# Fitting a helical minibinder to a rotifer SRCR domain

A surface that mixes oily side chains with charged ones sets a binder two chemical tasks: shielding the hydrophobic parts from water, and finding partners for any charges it covers along the way. The site here, on an SRCR domain-containing protein from bdelloid rotifers, is such a surface, built from helices, strands and loops.

The target sequence, possibly one domain of the full protein: MQFILSTLVVFALINSQSNAESLGENILRALQTNAGNYATSRALIPWQQTCHNMFNLFASARSIAEITVQELLPLRIRVKIQLENPGSDRRDYFYVDGHVCQNGFNQSAANTVCRSLGKGSNSVYLMNRPLGDQPFDQCLFQYGADRIVIPCTFLMEQFNCAANAKNLATCQHTKMFEHQCAGDMYVGVVC

The starting binder, 65 residues in three helices: MMSDREQVKAELLEIIADMKEIIREDPEAKEEMDAFQRILARLSGRARPGEPGALETLERILAKL

The predicted pose of the binder on its target:
């Protein structure tokens, strides 16, 4: 039973890893080019695990105070997370950058992105685009002046924006890290 | 019962403990993680002089929470 379950998990991981392995190879090559062999095979595993754990810190529902657009191609957002401190005037904010999963992303969400940037409501959006020429995208995990630059991942999906929504934070969306995206399932927006 | 701040402190402490265990088992992993962060910061144009490594940064955040 344990052997059979492990075999099925490995088979599923092999199939889902074909796109992830291609992206990982590009990241490894960029690291090799820029840092020599110093950061190659050994840096990715512990760093990826640390980044995964940092993102999972906010997988539980937290209060999202703001979502701002950092980049359009691919769409990269910054989520301002407010920690609830009942009985205190203290305001604690984390900033977490990441990508938007293309699932459920539509014209209304794209228009909201452009509106939030003061660029009018007309937009074009793109899906399923590989990052192409970028070895990897970079994101922030930040509290006050303290920050860590980390590889980006998908934060959320299923943005449901009203026609006059002013920014993505006023839209319905999934909780942090509730998404089904992998590989090149990035959204891009042209305003 | 726990506030979000207390929950985040507890979870961040677990992340820091996990990083320390990784480094204890493989001391070279610390240098590799710090190098990876520096490369990401350089490629993104976000490098800052004297910026501490990831473990030190997380410990600074924990201390401020």
């Amino acid at each position: 039973m344990q052997f059979i379950l492990s075999t099925l998990v490995v088979f599923a991981l092999i199939n889902s890893q074909s796109n992830a392995e291609s992206l990982g190879e590009n990241i490894l090559r960029a690291l090799q080019t820029n840092a020599g062999n110093y950061a190659t095979s050994r840096a990715l595993i512990p760093w990826q695990q640390t980044c995964h754990n940092m993102f999972n810190l906010f997988a539980s529902a937290r209060s999202i105070a703001e979502i701002t657009v950092q980049e359009l191609l691919p769409l990269r957002i910054r989520v301002k997370i407010q920690l609830e401190n009942p009985g205190s005037d203290r305001r604690d904010y984390f900033y977490v950058d990441g990508h938007v999963c293309q699932n459920g992303f539509n014209q209304s969400a794209a228009n909201t992105v452009c509106r939030s940037l003061g660029k009018g409501s007309n937009s074009v959006y793109l899906m399923n685009r590989p990052l192409g020429d970028q070895p990897f995208d970079q994101c922030l995990f930040q509290y006050g002046a303290d920050r860590i630059v980390i590889p980006c991942t998908f934060l959320m999906e299923q943005f449901n924006c009203a026609a006059n929504a002013k920014n993505l934070a006023t839209c319905q969306h999934t909780k942090m890290f509730e998404h089904q995206c992998a590989g090149d399932m990035y959204v891009g927006v042209v305003c | 019962m726990m506030s979000d701040r207390e929950q985040v402190k507890a979870e961040l402490l677990e992340i820091i403990a996990d990083m320390k265990e990784i480094i204890r088992e493989d001391p070279e992993a610390k240098e590799e993680m710090d190098a990876f962060q520096r490369i990401l910061a350089r490629l993104s144009g976000r490098a800052r002089p004297g910026e501490p490594g990831a473990l030190e940064t997380l410990e600074r955040i924990l201390a401020k929470l």

Every structure and every verdict on binding here comes from computation, not from experiment. In each round, a script changes the best design so far, called the reference, and the variant is compared with it. The starting binder is the first reference.

## Round 1: proline in place of Leu43

Proline at 43 is predicted to impair binding severely. The leucine, in helix 2, rests against the target's Phe136, whereas the variant cannot be placed reliably. Proline lacks a backbone amide hydrogen, so it probably distorts the helix as well as removing that contact.

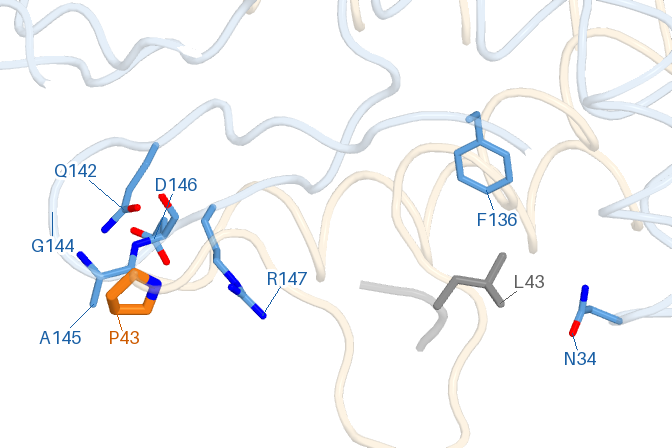
Proline in place of Leu43 near the target's Phe136 and Arg147, with the old side chain gray, the new one orange and target residues blue. The close-ups each come from a single predicted structure, whose polar contacts are dashed; the text counts only contacts that most of the models share.

## Round 2: glutamate in place of Arg48

With glutamate at 48, the design scores far below the reference. The loop arginine lies against the target's Arg147, so reversing its charge might seem attractive. Yet the glutamate finds no lasting partner. The binder moves, losing the salt bridge from its Glu11 to the target's Arg62 and the contact from its Leu40 to the target's Pro151. The arginine's packing may outweigh the repulsion.

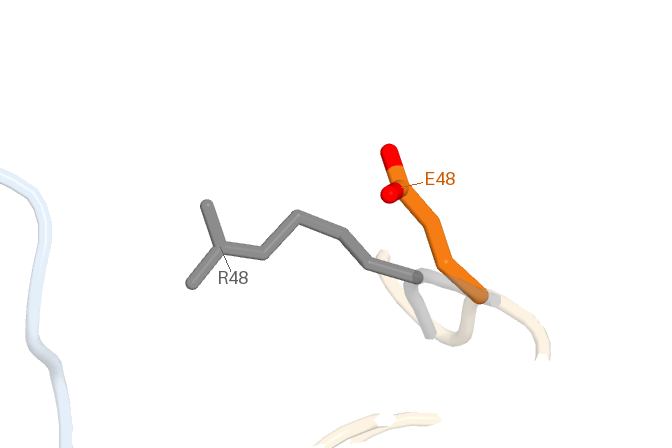
Glutamate in place of Arg48, with no target residue near enough to show.

## Round 3: arginine in place of Glu32, valine in place of Ile61

Arginine at 32 and valine at 61 together rank much lower. Glu32, in helix 2, forms a salt bridge with the target's Arg42 and a hydrogen bond to its Ala43 backbone. Ile61, in helix 3, meets the target's Phe94, Tyr143 and Asp146. The variant's placement is uncertain, and either the reversed charge or the shortened side chain could be responsible.

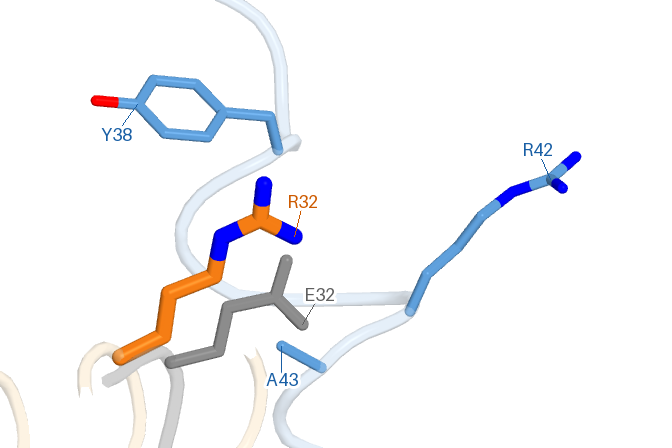
Arginine in place of Glu32, with the target's Tyr38, Arg42 and Ala43.

## Round 4: leucine in place of Val8, lysine in place of Ile61

Leucine at 8 with lysine at 61 is predicted to diminish binding sharply. Val8, in helix 1, nestles among the target's Leu57, Leu83 and Phe94. Leucine may crowd that patch, while lysine brings a charge to the aromatic surface that Ile61 covers. No dependable complex emerges to separate these possibilities.

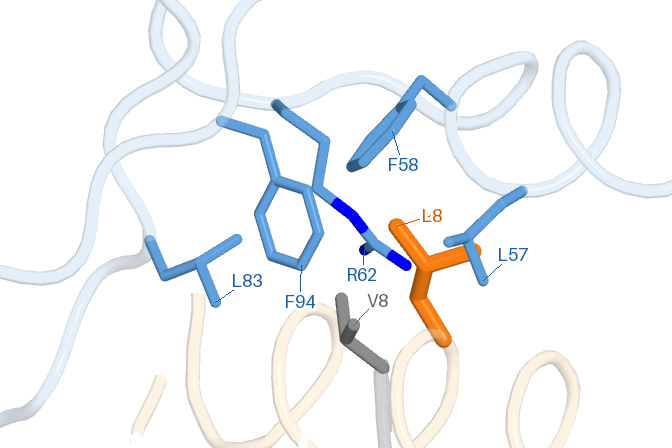
Leucine in place of Val8, among the target's Leu57, Leu83 and Phe94.

## Round 5: lysine in place of Asp4, isoleucine in place of Leu65

The design with lysine at 4 and isoleucine at 65 scores far below the reference. Asp4, in helix 1, pairs with the target's Arg62 and hydrogen-bonds to its Glu84 backbone, while the terminal Leu65 leans on the target's Phe94 and Tyr143. The variant has no trustworthy placement. Repulsion from Arg62 is plausible, though the reshaped terminus could also contribute.

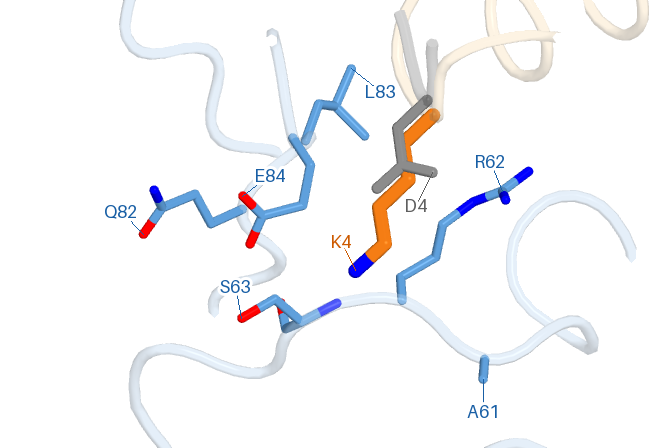
Lysine in place of Asp4, near the target's Arg62, Leu83 and Glu84.

## Round 6: arginine in place of Ser3

Arginine at 3 ranks much lower. The serine, just before helix 1, only grazes the target's Glu84, Asn85 and Pro86, yet replacing it leaves the binding mode uncertain. Those contacts do not explain the loss. Serine often caps the start of a helix, a role arginine would fill poorly.

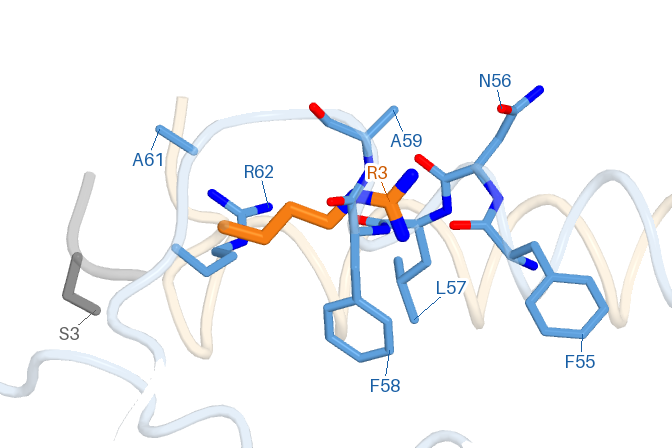
Arginine in place of Ser3, with the target's Leu57, Phe58 and Arg62.

## Round 7: tryptophan in place of Arg5, threonine in place of Phe36

A steep drop in binding is predicted for tryptophan at 5 with threonine at 36. Arg5, in helix 1, makes a salt bridge with the target's Asp92. Phe36, in helix 2, reaches the target's Leu31, Leu44 and Trp47. The variant, which docks unreliably, gives up both a charge and a long reach, and either might matter.

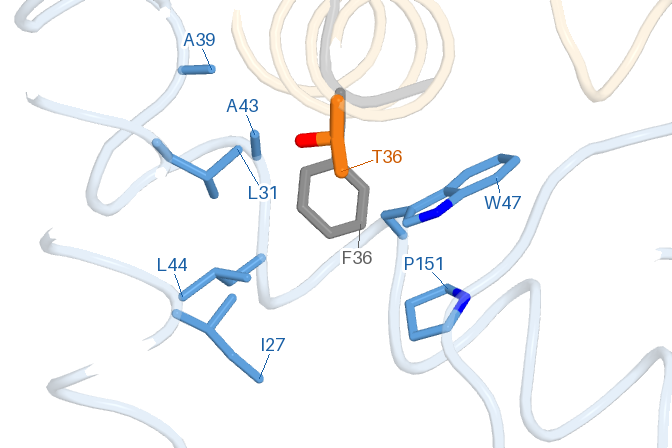
Threonine in place of Phe36, near the target's Leu31, Leu44 and Trp47.

## Round 8: tryptophan in place of Glu31, isoleucine in place of Ala47

Tryptophan at 31 plus isoleucine at 47 scores far below the reference. Glu31, in helix 2, has no regular target partner, and the loop residue Ala47 merely brushes the target's Arg147. The variant yields no credible complex, which these sparse contacts cannot explain.

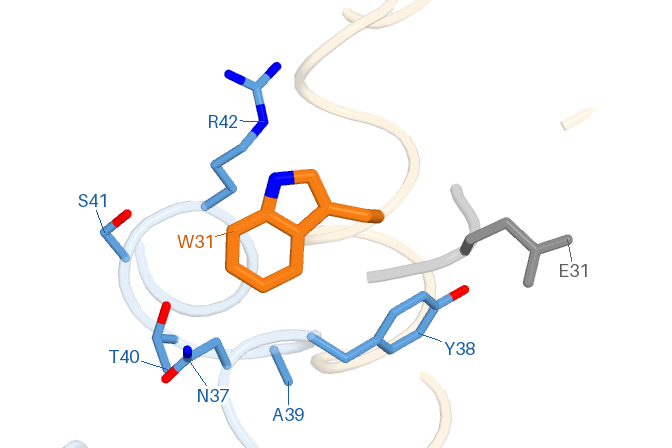
Tryptophan in place of Glu31, near the target's Tyr38 and Arg42.

## Round 9: tyrosine in place of Glu28, tyrosine in place of Lys64

Tyrosines at 28 and 64 are predicted to impair binding greatly. Glu28, in helix 2, only skims the target's Arg42. Lys64, in helix 3, lies along the target's Tyr143 and forms a salt bridge with its Asp146. Tyrosine cannot supply that charge, a possible but unisolated cause of the variant's uncertain placement.

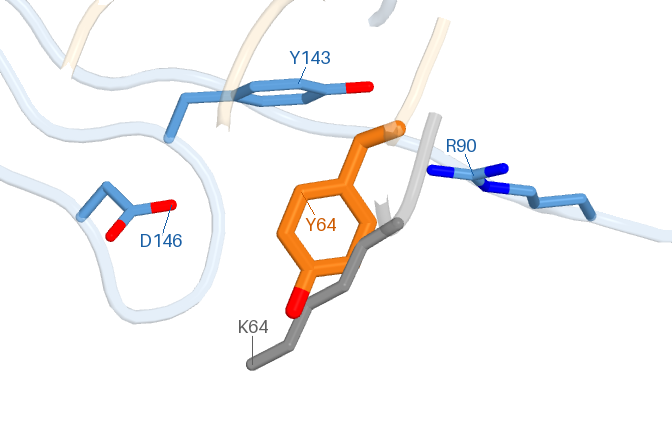
Tyrosine in place of Lys64, with the target's Arg90, Tyr143 and Asp146.

## Round 10: glutamine in place of Asp26, methionine in place of Leu43

Glutamine at 26 and methionine at 43 rank much lower, with no reliable docking. Asp26, in the loop after helix 1, pairs with the target's Arg42, and glutamine removes its charge. Methionine swaps the branched leucine beside the target's Phe136 for a more flexible chain. The two effects cannot be separated.

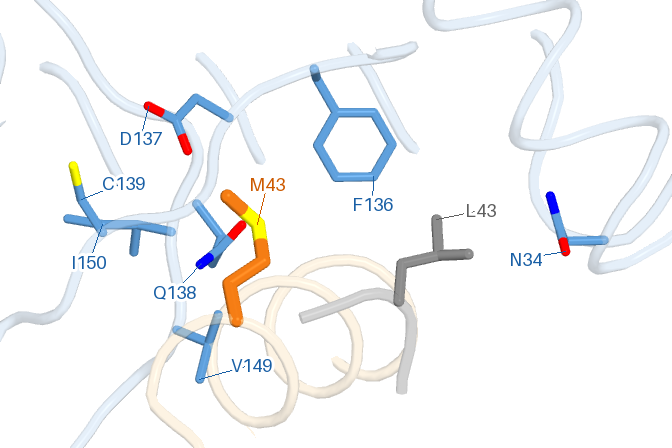
Methionine in place of Leu43, near the target's Phe136, Gln138 and Val149.

## Round 11: asparagine in place of Asp26

Asparagine at 26, on its own, scores far below the reference and leaves the complex poorly defined. It keeps aspartate's size but drops the charge, which suggests that the binder, as it currently sits, relies on the salt bridge to the target's Arg42.

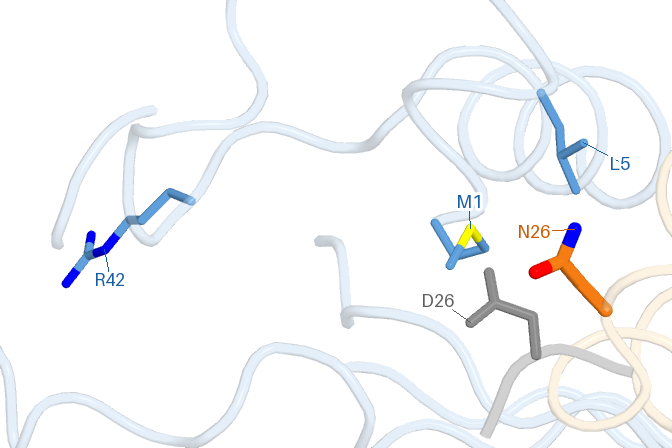
Asparagine in place of Asp26, with the target's Met1, Leu5 and Arg42.

## Round 12: aspartate in place of Ala41, methionine in place of Ile61

Aspartate at 41 with methionine at 61 is predicted to diminish binding. Ala41, in helix 2, sits against the target's Val149, which the aspartate hardly reaches. Met61 trades the target's Phe94 for its Phe141 and Gln142. Despite some gains elsewhere, the binder's Glu11 loses its salt bridge, and its Leu40 and Leu43 lose hydrophobic contacts. A charge beside valine may be unwelcome, but neither change is tested alone.

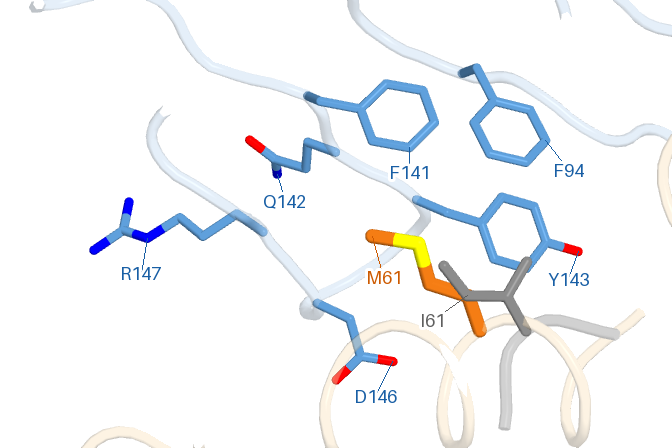
Methionine in place of Ile61, among the target's Phe94, Phe141, Tyr143 and Asp146.

## Round 13: arginine in place of Phe36, serine in place of Ile39

Arginine at 36 and serine at 39 are predicted to improve binding, and this variant becomes the reference. Both old helix 2 residues touch the target's Leu31. Now Arg36 lies along the target's Tyr38, Leu44 and Val149 and forms a salt bridge with its Asp137, while Ser39 hydrogen-bonds to its Gln138. Arginine may suit this mixed surface because it has a hydrocarbon stem and a charged tip, though the credit belongs to the pair.

The binder also settles into a new position. Its Met19 reaches the target's Trp47, and its Gln37 bonds to the target's Arg147 backbone. Its Glu11 and Asp26 give up their salt bridges.

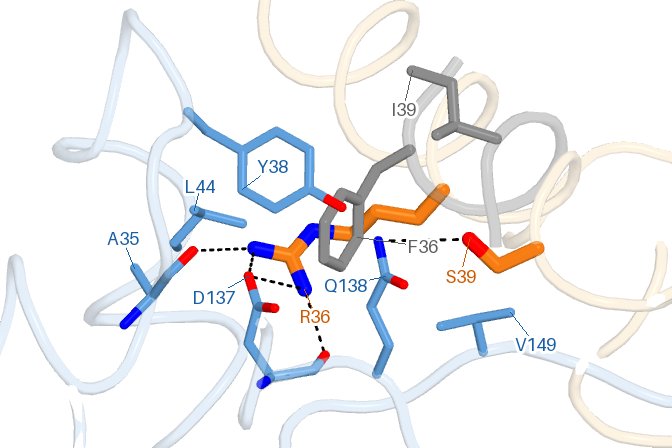
Arginine in place of Phe36 and serine in place of Ile39, with the target's Leu44, Asp137, Gln138 and Val149.

## Round 14: glycine in place of Ile61

Glycine at 61 ranks much lower than the new reference, and its complex is unreliable. The isoleucine now covers the target's Phe141, Tyr143 and Asp146. Glycine has no side chain to offer them and probably loosens helix 3 too.

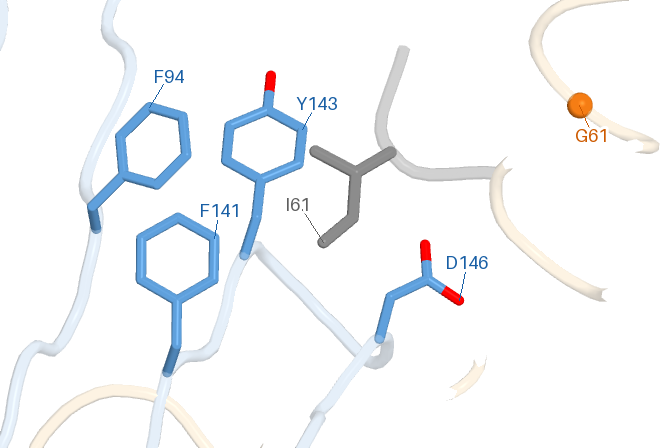
Glycine in place of Ile61, facing the target's Phe94, Phe141, Tyr143 and Asp146.

## Round 15: lysine in place of Leu43

Lysine at 43 is predicted to impair binding heavily. The leucine now contacts the target's Gln138, Cys139, Leu140 and Val149, and its backbone bonds to the target's Arg78. Lysine keeps only Gln138, and the binder's Ser39 loses its hydrogen bond. Salt bridges gained with the target's Arg42 do not compensate, suggesting that this spot needs a hydrophobic residue.

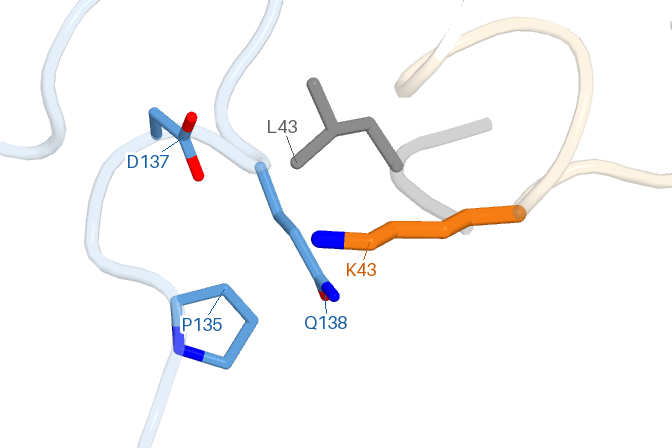
Lysine in place of Leu43, with the target's Pro135, Asp137 and Gln138.

## Round 16: asparagine in place of Asp26

This time, asparagine at 26 is predicted to boost binding, and it joins the reference. The aspartate has lacked a consistent partner since round 13, whereas the asparagine rests against the target's Ala43. The binder's Arg36 loses touch with the target's Tyr38. The likely difference from round 11 is that there is no longer a salt bridge to sacrifice.

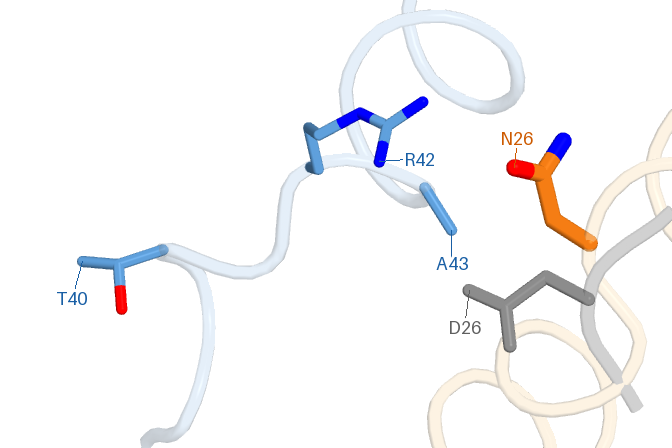
Asparagine in place of Asp26, with the target's Thr40, Arg42 and Ala43.

## Round 17: glutamate in place of Leu43

With glutamate at 43, the design scores far below the reference. It only brushes the target's Gln138, abandoning the leucine's contacts with Cys139 and Val149 there. The binder's Arg42 and Arg46 also lose hydrogen bonds. Both charges have now fared poorly at 43, pointing to lost hydrophobic packing as the cause.

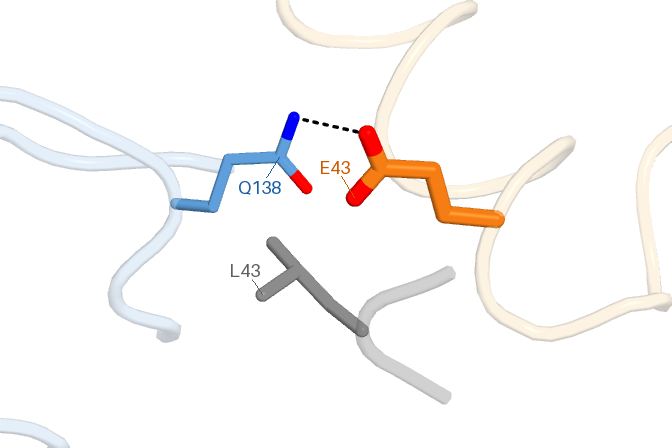
Glutamate in place of Leu43, beside the target's Gln138.

## Round 18: glutamate in place of Arg42

Glutamate at 42 ranks much lower. The binder's arginine, in helix 2, forms a salt bridge with the target's Glu71 and a hydrogen bond to its Gln138, despite sitting near its Arg76. Glutamate holds on to none of them, and the binder's Ser39 and Leu43 lose hydrogen bonds too. The arginine appears to steady this whole stretch.

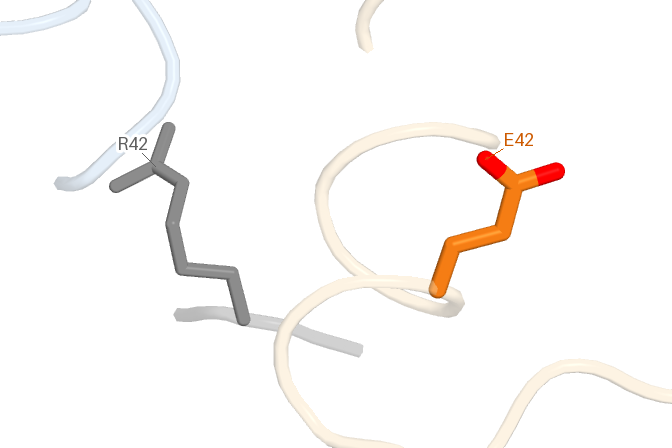
Glutamate in place of Arg42, with no target residue within drawing range.

## What this target wants from a binder

The best design comes from round 16 and carries Asn26, Arg36 and Ser39. It ranks far above the start, with a confidently modelled interface.

Its sequence: MMSDREQVKAELLEIIADMKEIIRENPEAKEEMDARQRSLARLSGRARPGEPGALETLERILAKL

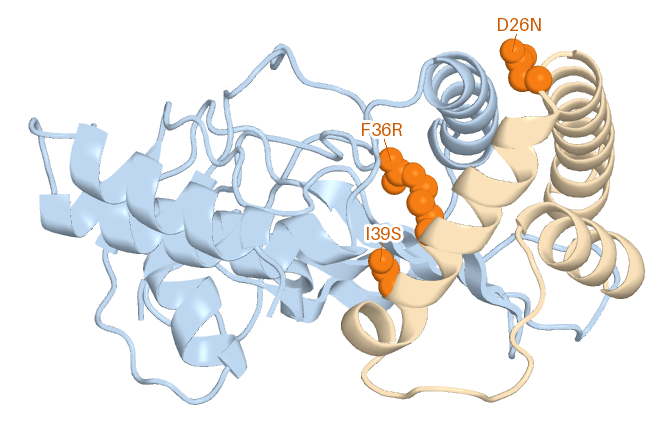
The final complex, with the target pale blue, the binder pale orange and the changed side chains as orange spheres.

Along helix 2, the predictions favor leucine at 43 against the target's Cys139 and Val149, and arginine at 42 for its Glu71. They also favor Arg36 and Ser39 as a pair, meeting the target's Asp137 and Gln138. With that pair present, neutral asparagine is preferred at 26.

In helix 3, they favor a hydrophobic residue at 61, with isoleucine the best tried, beside the target's Phe141 and Tyr143. The binder's Arg60 and Lys64 pair with the target's Asp146, and its Glu51 with Arg147. In helix 1, Asp4 meets the target's Arg62 and Val8 fills a hydrophobic patch. None of these supporting positions is tested alone.

The predictions disfavor proline or a charge at 43, glycine at 61, arginine at 3, and glutamate at 42 or 48, even where a nearby target arginine makes an acid look inviting. They also caution against carrying a verdict between designs, since the same change can rank differently once the binder has moved.